The starting design is a 125-residue nanobody against an oxaloacetate decarboxylase from Bacillota. Its structures and binding outcomes are all predictions, with no experiment behind them.

Target: MNQYEVEIDGKLYRVTIEEISENERTEPKNNNNNENNAQQQQASPSTEQAQPAPAPSSGSGQNVTAPMPGNIFKVLAQPGQSVKEGETVVVLEAMKMENEIVAPADGTISAVHVKEGQSVEADDVLFEL

Starting nanobody: QVQLVESGGGSVQAGGSLRLSCVASGDIRSIDRFGWFRQAPGKEREGVAALLVEDGTPYYADSVKGRFTVSLDNAKNTVYLQMNSLKPEDTALYYCAAFVYIYYSSGGRGLQAYWGQGTQVTVSA

The predicted pose of the binder on its target:
């Protein structure tokens, strides 16, 4: 399952594409005609096959990293805690500016790699889902 | 995606001034804030100044407050860092960064960073 970024109306969204079974309905049994098939949709391959070879996906989800260097101001969740997408897990302070770091998906925190008061650099892992 | 290109670095004597520029391009409408960061040799990268795009509110590290000024030219999508009264300890590679909110279907949002490649500033005693 891969994530993509999409901009809609000036806002950037991160979406996950999931194959759906379409079984559907369509069978052209009834459509023929010019039918036929031209309408075939894409041949199906389903799913993005894609697979990234090393799609390691550690854990069930994701390592969430710091977007900038700074200090950890608060840690609001613990290993084992369930969180929802968009819920703040860590607050990072940089230049007196607080930055909320949120869970990118629903899940259970599997690890927290930082403590309050700790300094971090950009791209340091803060927690895992 | 956002691309950032810094310029304006160089060598100056202590007490001198430089102005760094950072031109942003790409999906720039979603940028929430810009930041200037620096990394001196052998040290970790640290924040220098930041600016909120919505209202222009600036933030500064204590070590540069009163000497550096961050500003934004919205018409040119360019962030500036005016550095006055430079000291040898200001010598570093200076990076521009832009921070964009990613919105989730739940209504929450996360912050995504984009970084430039940096421009060198060297201040001689």
């Amino acid at each position: 399952m891969n994530q993509y970024e999409v901009e809609i109306d000036g806002k950037l969204y991160r979406v996950t594409i999931e194959e759906i079974s379409e079984n559907e309905r369509t069978e052209p049994k009834n459509n023929n005609n010019n039918e036929n098939n031209a309408q075939q949709q894409q041949a199906s391959p389903s799913t993005e096959q894609a697979q990234p070879a090393p799609a390691p996906s550690s854990g069930s989800g994701q390592n969430v990293t710091a977007p900038m260097p700074g200090n950890i101001f608060k840690v609001l969740a613990q290993p084992g805690q369930s969180v929802k997408e968009g819920e703040t897990v860590v607050v990072l302070e940089a230049m007196k500016m607080e930055n909320e770091i949120v869970a990118p998906a629903d899940g259970t925190i599997s690890a927290v790699h930082v403590k309050e008061g700790q300094s971090v650099e950009a791209d340091d892992v803060l927690f895992e889902l | 995606q956002v691309q950032l290109v810094e310029s304006g670095g160089g060598s100056v004597q202590a007490g001198g001034s430089l102005r760094l520029s950072c031109v942003a391009s790409g999906d720039i409408r979603s940028i929430d804030r810009f930041g200037w960061f620096r990394q001196a040799p052998g040290k970790e990268r640290e924040g220098v100044a930041a600016l909120l795009v919505e209202d222009g509110t600036p933030y500064y590290a204590d070590s540069v407050k009163g000497r550096f000024t961050v500003s934004l030219d919205n018409a040119k999508n360019t962030v500036y860092l005016q550095m006055n009264s430079l000291k040898p300890e200001d010598t570093a590679l200076y990076y521009c960064a832009a921070f964009v909110y990613i919105y989730y279907s739940s209504g929450g949002r996360g912050l995504q960073a984009y970084w430039g490649q940096g421009t060198q500033v060297t201040v001689s005693a």

Numbering is sequential along each chain, without an antibody scheme. The binder's CDR3 lies along the target strand from Lys11 to Arg14 and reaches target Glu85 and Val102. Binder framework residues Phe37 and Trp115 rest on target Met68 and Pro69, while CDR1 and CDR2 meet target Met97.

## Trial 1: position 33

In the Arg33→Ile variant, predicted recognition of the target improves over the starting design. Arg33 lies against target Met97 and hydrogen-bonds to target Asn99, and isoleucine keeps only the methionine contact. That bond appears dispensable, perhaps because a compact nonpolar group suits methionine better than a partly buried charge does. This becomes the running best.

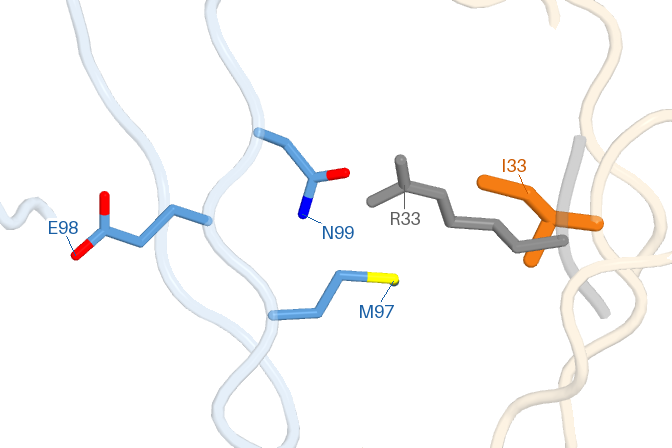
Arg33→Ile near target Met97 and Asn99, with the old side chain gray, the new one orange and target residues blue. In every panel, a dashed line is a polar contact in that particular model; the discussion ignores those that don't recur across predictions.

## Trial 2: positions 52, 100 and 110

With Leu52→Lys + Val100→Arg + Gly110→Asn, the modelled complex seems more tightly bound. Arg100 keeps valine's contact with target Leu12 and adds a salt bridge to target Glu5. Asn110 settles against target Val102, which glycine only brushes, and hydrogen-bonds to its backbone. Position 52 grazes target Met97 either way. The new polar contacts are plausible contributors, though neither is tested alone. All three changes carry forward.

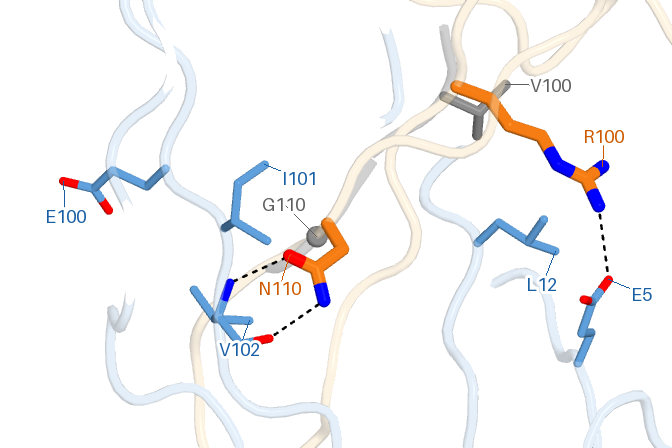
Gly110→Asn and Val100→Arg, with target Glu5, Leu12 and Val102.

## Trial 3: positions 99, 102 and 113

For Phe99→Leu + Ile102→Thr + Ala113→Pro, the computed verdict is an equivalent binder. Leu99 largely loses the ring's contact with target Met68, and Thr102 keeps target Arg14 but lets go of Leu12. Pro113 sits more firmly on target Pro67 than alanine does. Losses and gains in nonpolar contact may cancel, and the running best stays.

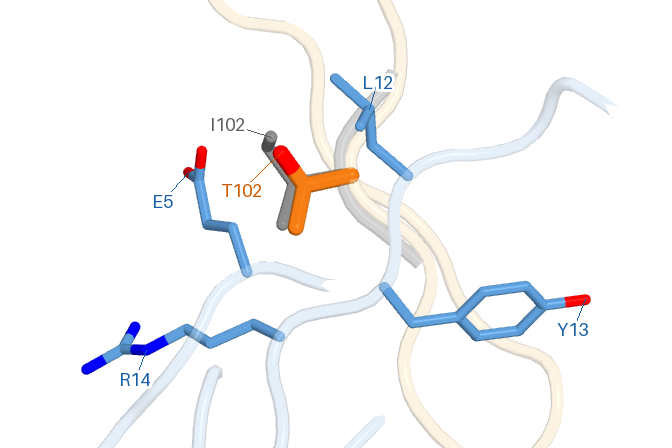
Ile102→Thr beside target Leu12 and Arg14.

## Trial 4: positions 103, 104 and 111

Modelling suggests that with Tyr103→Trp + Tyr104→Leu + Leu111→Val, the binder loses a great deal of affinity. Trp103 keeps the backbone pairing with target Leu12 but not with Arg14. Leu104 retains target Glu85 without reaching Val102 or Pro104, and the shorter Val111 loses target Asn99. Binder Asn110 also stops resting on target Val102. CDR3 seems to loosen in several places, and the set is dropped.

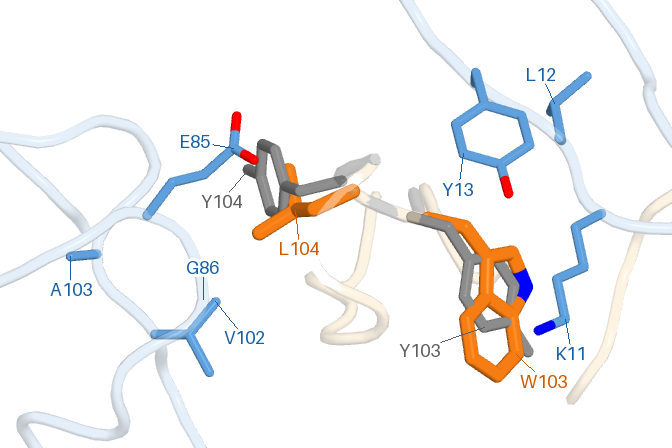
Tyr104→Leu and Tyr103→Trp, with target Lys11, Leu12, Tyr13, Glu85 and Val102.

## Trial 5: positions 33, 109 and 113

Ile33→Leu + Arg109→Leu + Ala113→Tyr is predicted to reduce affinity sharply. Leu33 still meets target Met97, and position 109 stays marginal. Tyr113 gains contact with target Pro67 and a hydrogen bond to target Asp123. However, binder Asn110, Leu111 and Trp115 lose their packing on target Val102, Asn99 and Met68, respectively. The large ring may displace its neighbours. Nothing is kept.

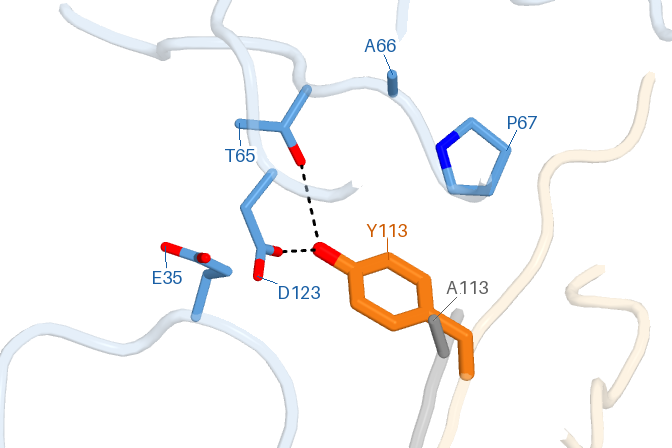
Ala113→Tyr near target Pro67 and Asp123.

## Trial 6: positions 33, 100 and 110

The binder with Ile33→Arg + Arg100→Val + Asn110→Gly is a much weaker predicted hit than the running best. These reversions restore the hydrogen bond to target Asn99 but remove the salt bridge to target Glu5 and the hold on target Val102. Binder Asp62 also loses its salt bridge to target Lys96, and Ser106 a hydrogen bond to target Glu85. Ile33, Arg100 and Asn110 appear valuable as a group, and they stay.

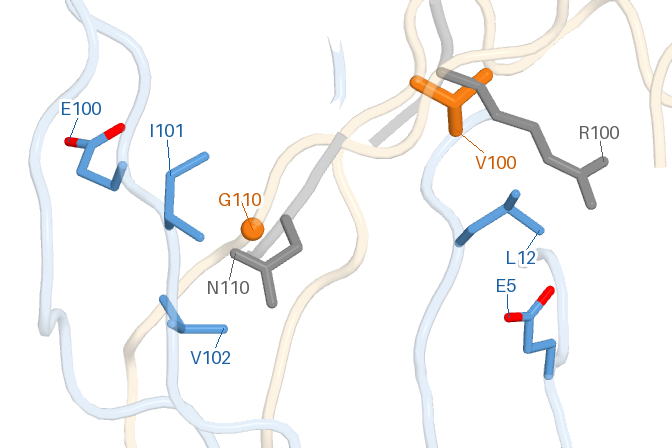
Asn110→Gly and Arg100→Val, with target Glu5, Leu12 and Val102.

## Trial 7: positions 50, 109 and 113

In the Ala50→Met + Arg109→Gln + Ala113→Tyr variant, predicted recognition is far poorer than in the running best. Met50 extends alanine's contact with target Met95 to Met68, Ala94 and Met97. Tyr113 hydrogen-bonds to target Thr65 and Asp123, while Gln109 remains peripheral. These added contacts do not explain the decline, although crowding is possible. The set is discarded.

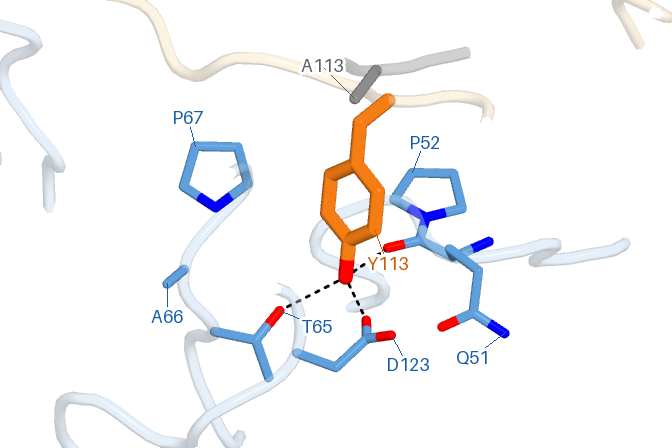
Ala113→Tyr with target Thr65, Pro67 and Asp123.

## Trial 8: positions 28, 29, 34 and 53

With Ile28→Thr + Arg29→Asp + Phe34→Tyr + Val53→Thr, the complex seems more tightly bound in the model. None of the new residues touches the target consistently, and the slight contact between Arg29 and target Glu7 disappears. The contacts offer no explanation, though these more polar or acidic residues might alter how CDR1 and CDR2 sit. All four join the running best.

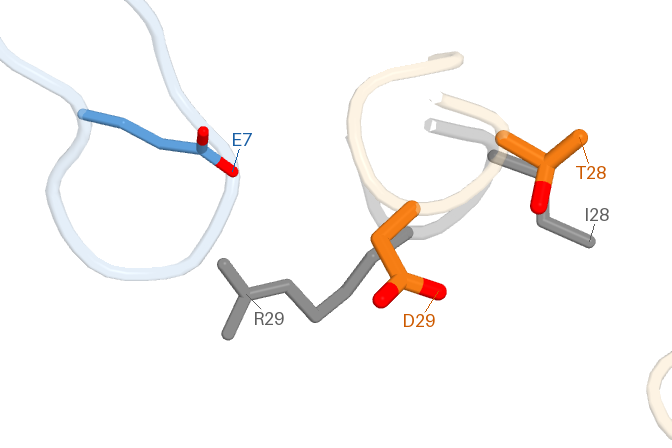
Arg29→Asp and Ile28→Thr, with target Glu7.

## Trial 9: positions 59, 103 and 110

For Tyr59→Val + Tyr103→Met + Asn110→Tyr, the predicted verdict is a severely impaired binder. Val59 meets target Met95 instead of Met97. Met103 loses the packing on target Lys11 and Tyr13 and the backbone pairing with Leu12 and Arg14. Tyr110 gives up the hydrogen bond to target Val102, and binder Ser106 loses its bonds to target Glu85. Much of CDR3 appears to disengage, so the running best stands.

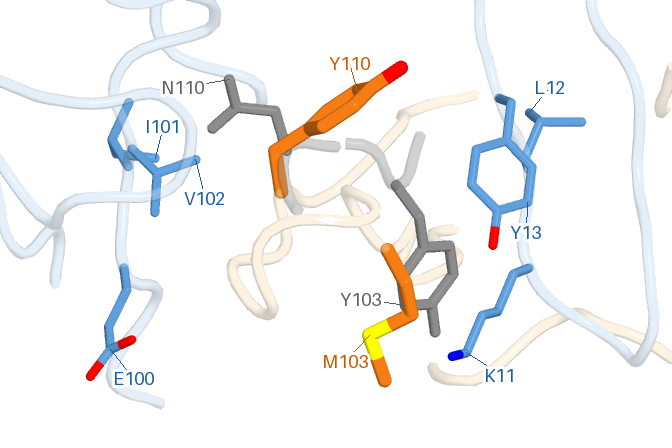
Tyr103→Met and Asn110→Tyr, with target Lys11, Leu12, Tyr13 and Val102.

## Trial 10: positions 33, 59, 99 and 105

Modelling suggests that Ile33→Trp + Tyr59→Trp + Phe99→Trp + Ser105→Glu costs the binder much of its affinity. Trp33 adds target Met95, Trp59 shifts from target Met97 to Met95, and Trp99 hydrogen-bonds to the backbone of target Pro67. Meanwhile, binder Ser106 loses its backbone bond to target Glu85, and Leu111 leaves target Asn99. The rings may crowd the methionines, and Glu105 brings a like charge near target Glu85. None is retained.

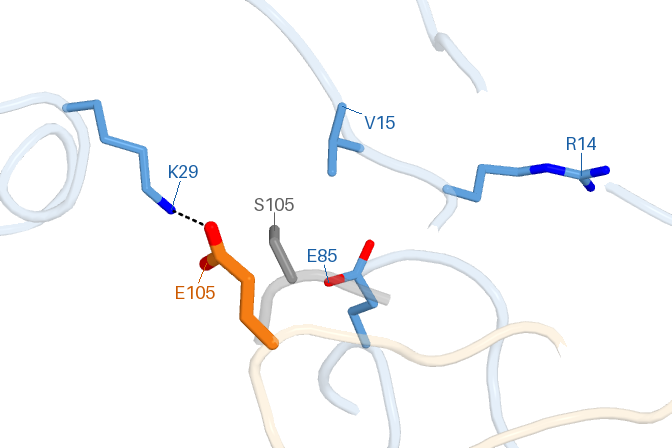
Ser105→Glu near target Arg14 and Glu85.

## Trial 11: position 100

Arg100→Lys is predicted to be an affinity-neutral change. In the current running best, Arg100 rests on target Leu12 without a steady salt bridge to target Glu5, and lysine does the same. Both offer a long aliphatic stem and a positive tip, so arginine's particular head group seems unnecessary. Arg100 remains.

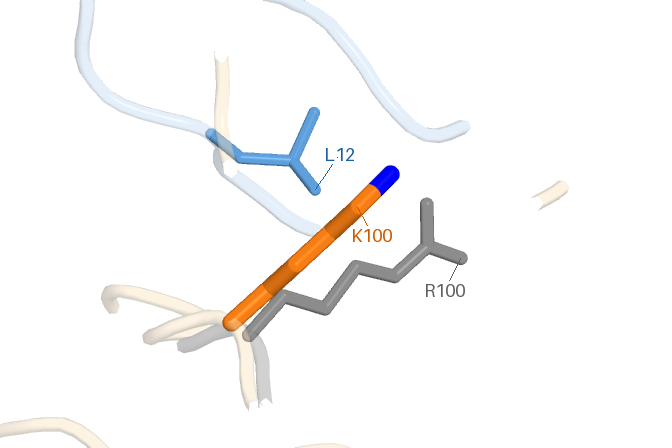
Arg100→Lys against target Leu12.

## Trial 12: positions 100, 103, 106 and 110

The binder with Arg100→Val + Tyr103→Phe + Ser106→His + Asn110→Ile is computed to be a far weaker hit. Val100 and Phe103 preserve their predecessors' contacts with the target strand. His106 replaces serine's bonds to target Glu85 with a bond to that residue's backbone. Ile110 touches target Val102, but its side chain cannot hydrogen-bond, and binder Tyr104 slips off target Pro104. The altered polar contacts are reasonable suspects, and the set is dropped.

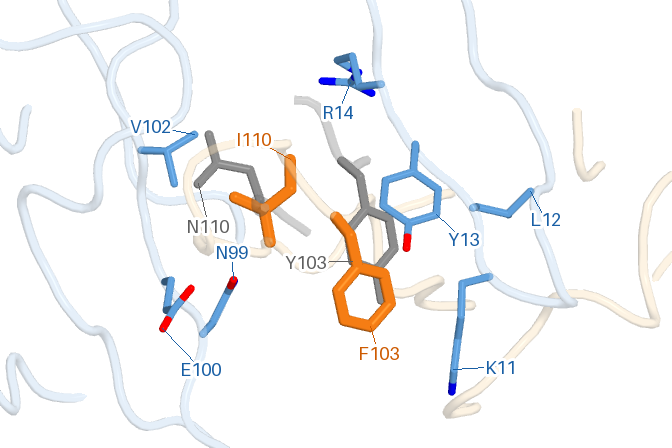
Tyr103→Phe and Asn110→Ile, with target Lys11, Leu12, Tyr13, Arg14 and Val102.

## Trial 13: position 105

In the Ser105→Gly variant, predicted recognition is about equal to that of the running best. Serine only skims target Arg14 and Glu85, while glycine makes a backbone hydrogen bond to Glu85. The serine side chain apparently contributes little, and extra flexibility may offset the new bond. Ser105 stays.

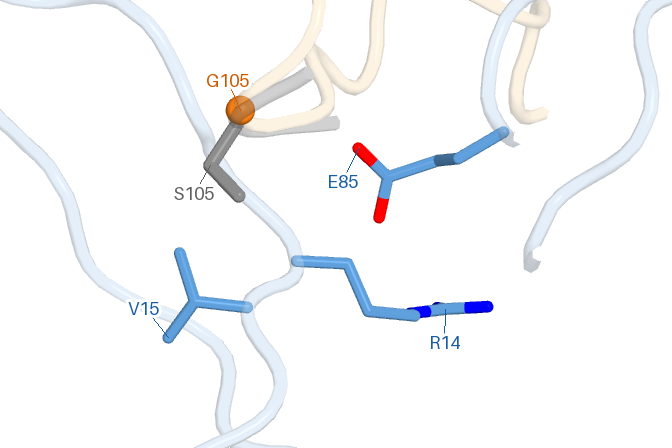
Ser105→Gly beside target Arg14 and Glu85.

## Trial 14: positions 103, 109 and 111

With Tyr103→Ile + Arg109→Pro + Leu111→Met, the modelled complex seems more loosely bound. Ile103 keeps the backbone pairing and target Tyr13 but loses target Lys11. Met111 adds target Met68, and Pro109 hardly engages. Binder Asp32 and Arg100 gain salt bridges to target Lys11 and Glu7, respectively. Losing the ring or constraining the loop with proline may outweigh those gains. These changes are not kept.

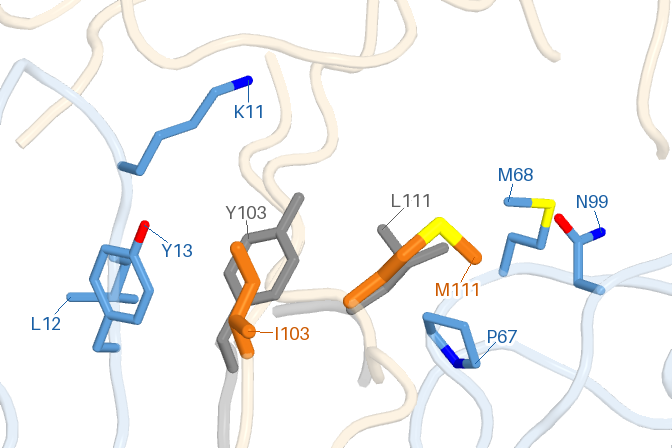
Tyr103→Ile and Leu111→Met, with target Lys11, Tyr13, Pro67, Met68 and Asn99.

## Trial 15: positions 59, 104, 108 and 111

For Tyr59→Phe + Tyr104→Thr + Gly108→Ala + Leu111→Ile, the computed verdict is a greatly impaired binder. Phe59 and Ile111 keep the old contacts, with Phe59 adding target Met95, and Ala108 meets target Glu85 and Gly86. Thr104 hydrogen-bonds to target Glu85 but no longer covers Val102 and Pro104. Binder Arg100 and Ile102 also leave target Leu12. As in trial 4, losing the ring at 104 may unseat CDR3. The running best is unchanged.

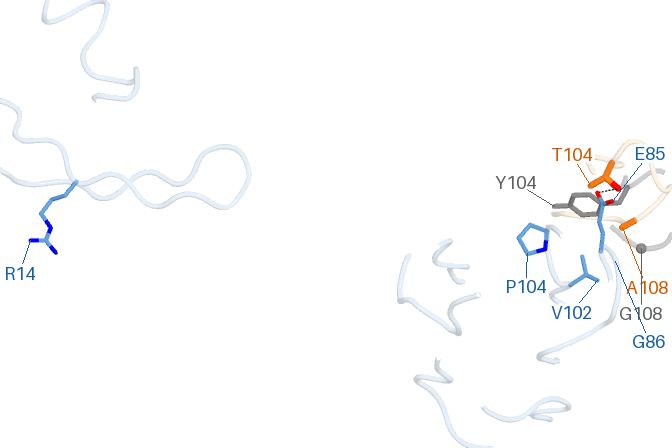
Tyr104→Thr and Gly108→Ala, with target Glu85, Gly86, Val102 and Pro104.

## What this target wants

The best design comes from trial 8 and carries Ile28→Thr + Arg29→Asp + Arg33→Ile + Phe34→Tyr + Leu52→Lys + Val53→Thr + Val100→Arg + Gly110→Asn. It is predicted to bind far better than the start, with a confidently modelled interface.

Final nanobody: QVQLVESGGGSVQAGGSLRLSCVASGDTDSIDIYGWFRQAPGKEREGVAALKTEDGTPYYADSVKGRFTVSLDNAKNTVYLQMNSLKPEDTALYYCAAFRYIYYSSGGRNLQAYWGQGTQVTVSA

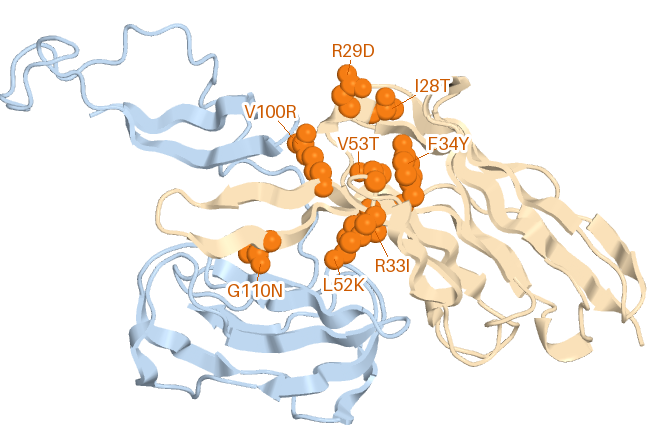
The final complex, with the target pale blue, the binder pale orange and side chains that differ from the start as orange spheres.

The predictions favor a CDR3 whose backbone pairs with target Leu12 and Arg14, with binder Tyr103 covering target Lys11 and Tyr13 and binder Tyr104 spanning target Glu85, Val102 and Pro104. Small polar groups suit binder positions 106 and 110, where serine bonds to target Glu85 and asparagine to the backbone of target Val102. Position 100 takes arginine or lysine against target Leu12, and 105 takes serine or glycine.

Across the target's methionine and proline surface, the models favor moderately sized nonpolar contacts. Binder Ile33 and Tyr59 meet Met97, Ala50 meets Met95, Leu111 meets Pro67, and Phe37, Phe99 and Trp115 rest on Met68. At the edges, binder Arg45 bonds to target Glu121 through the backbone, and Asp62 pairs with target Lys96.

The predictions argue against replacing Tyr103, Tyr104 or Asn110, placing tyrosine at 113, or adding bulk around the target's methionines. Those changes all come in combinations, so individual blame is uncertain. Extra contacts alone are a poor guide here, especially when they come at the expense of the existing CDR3 fit.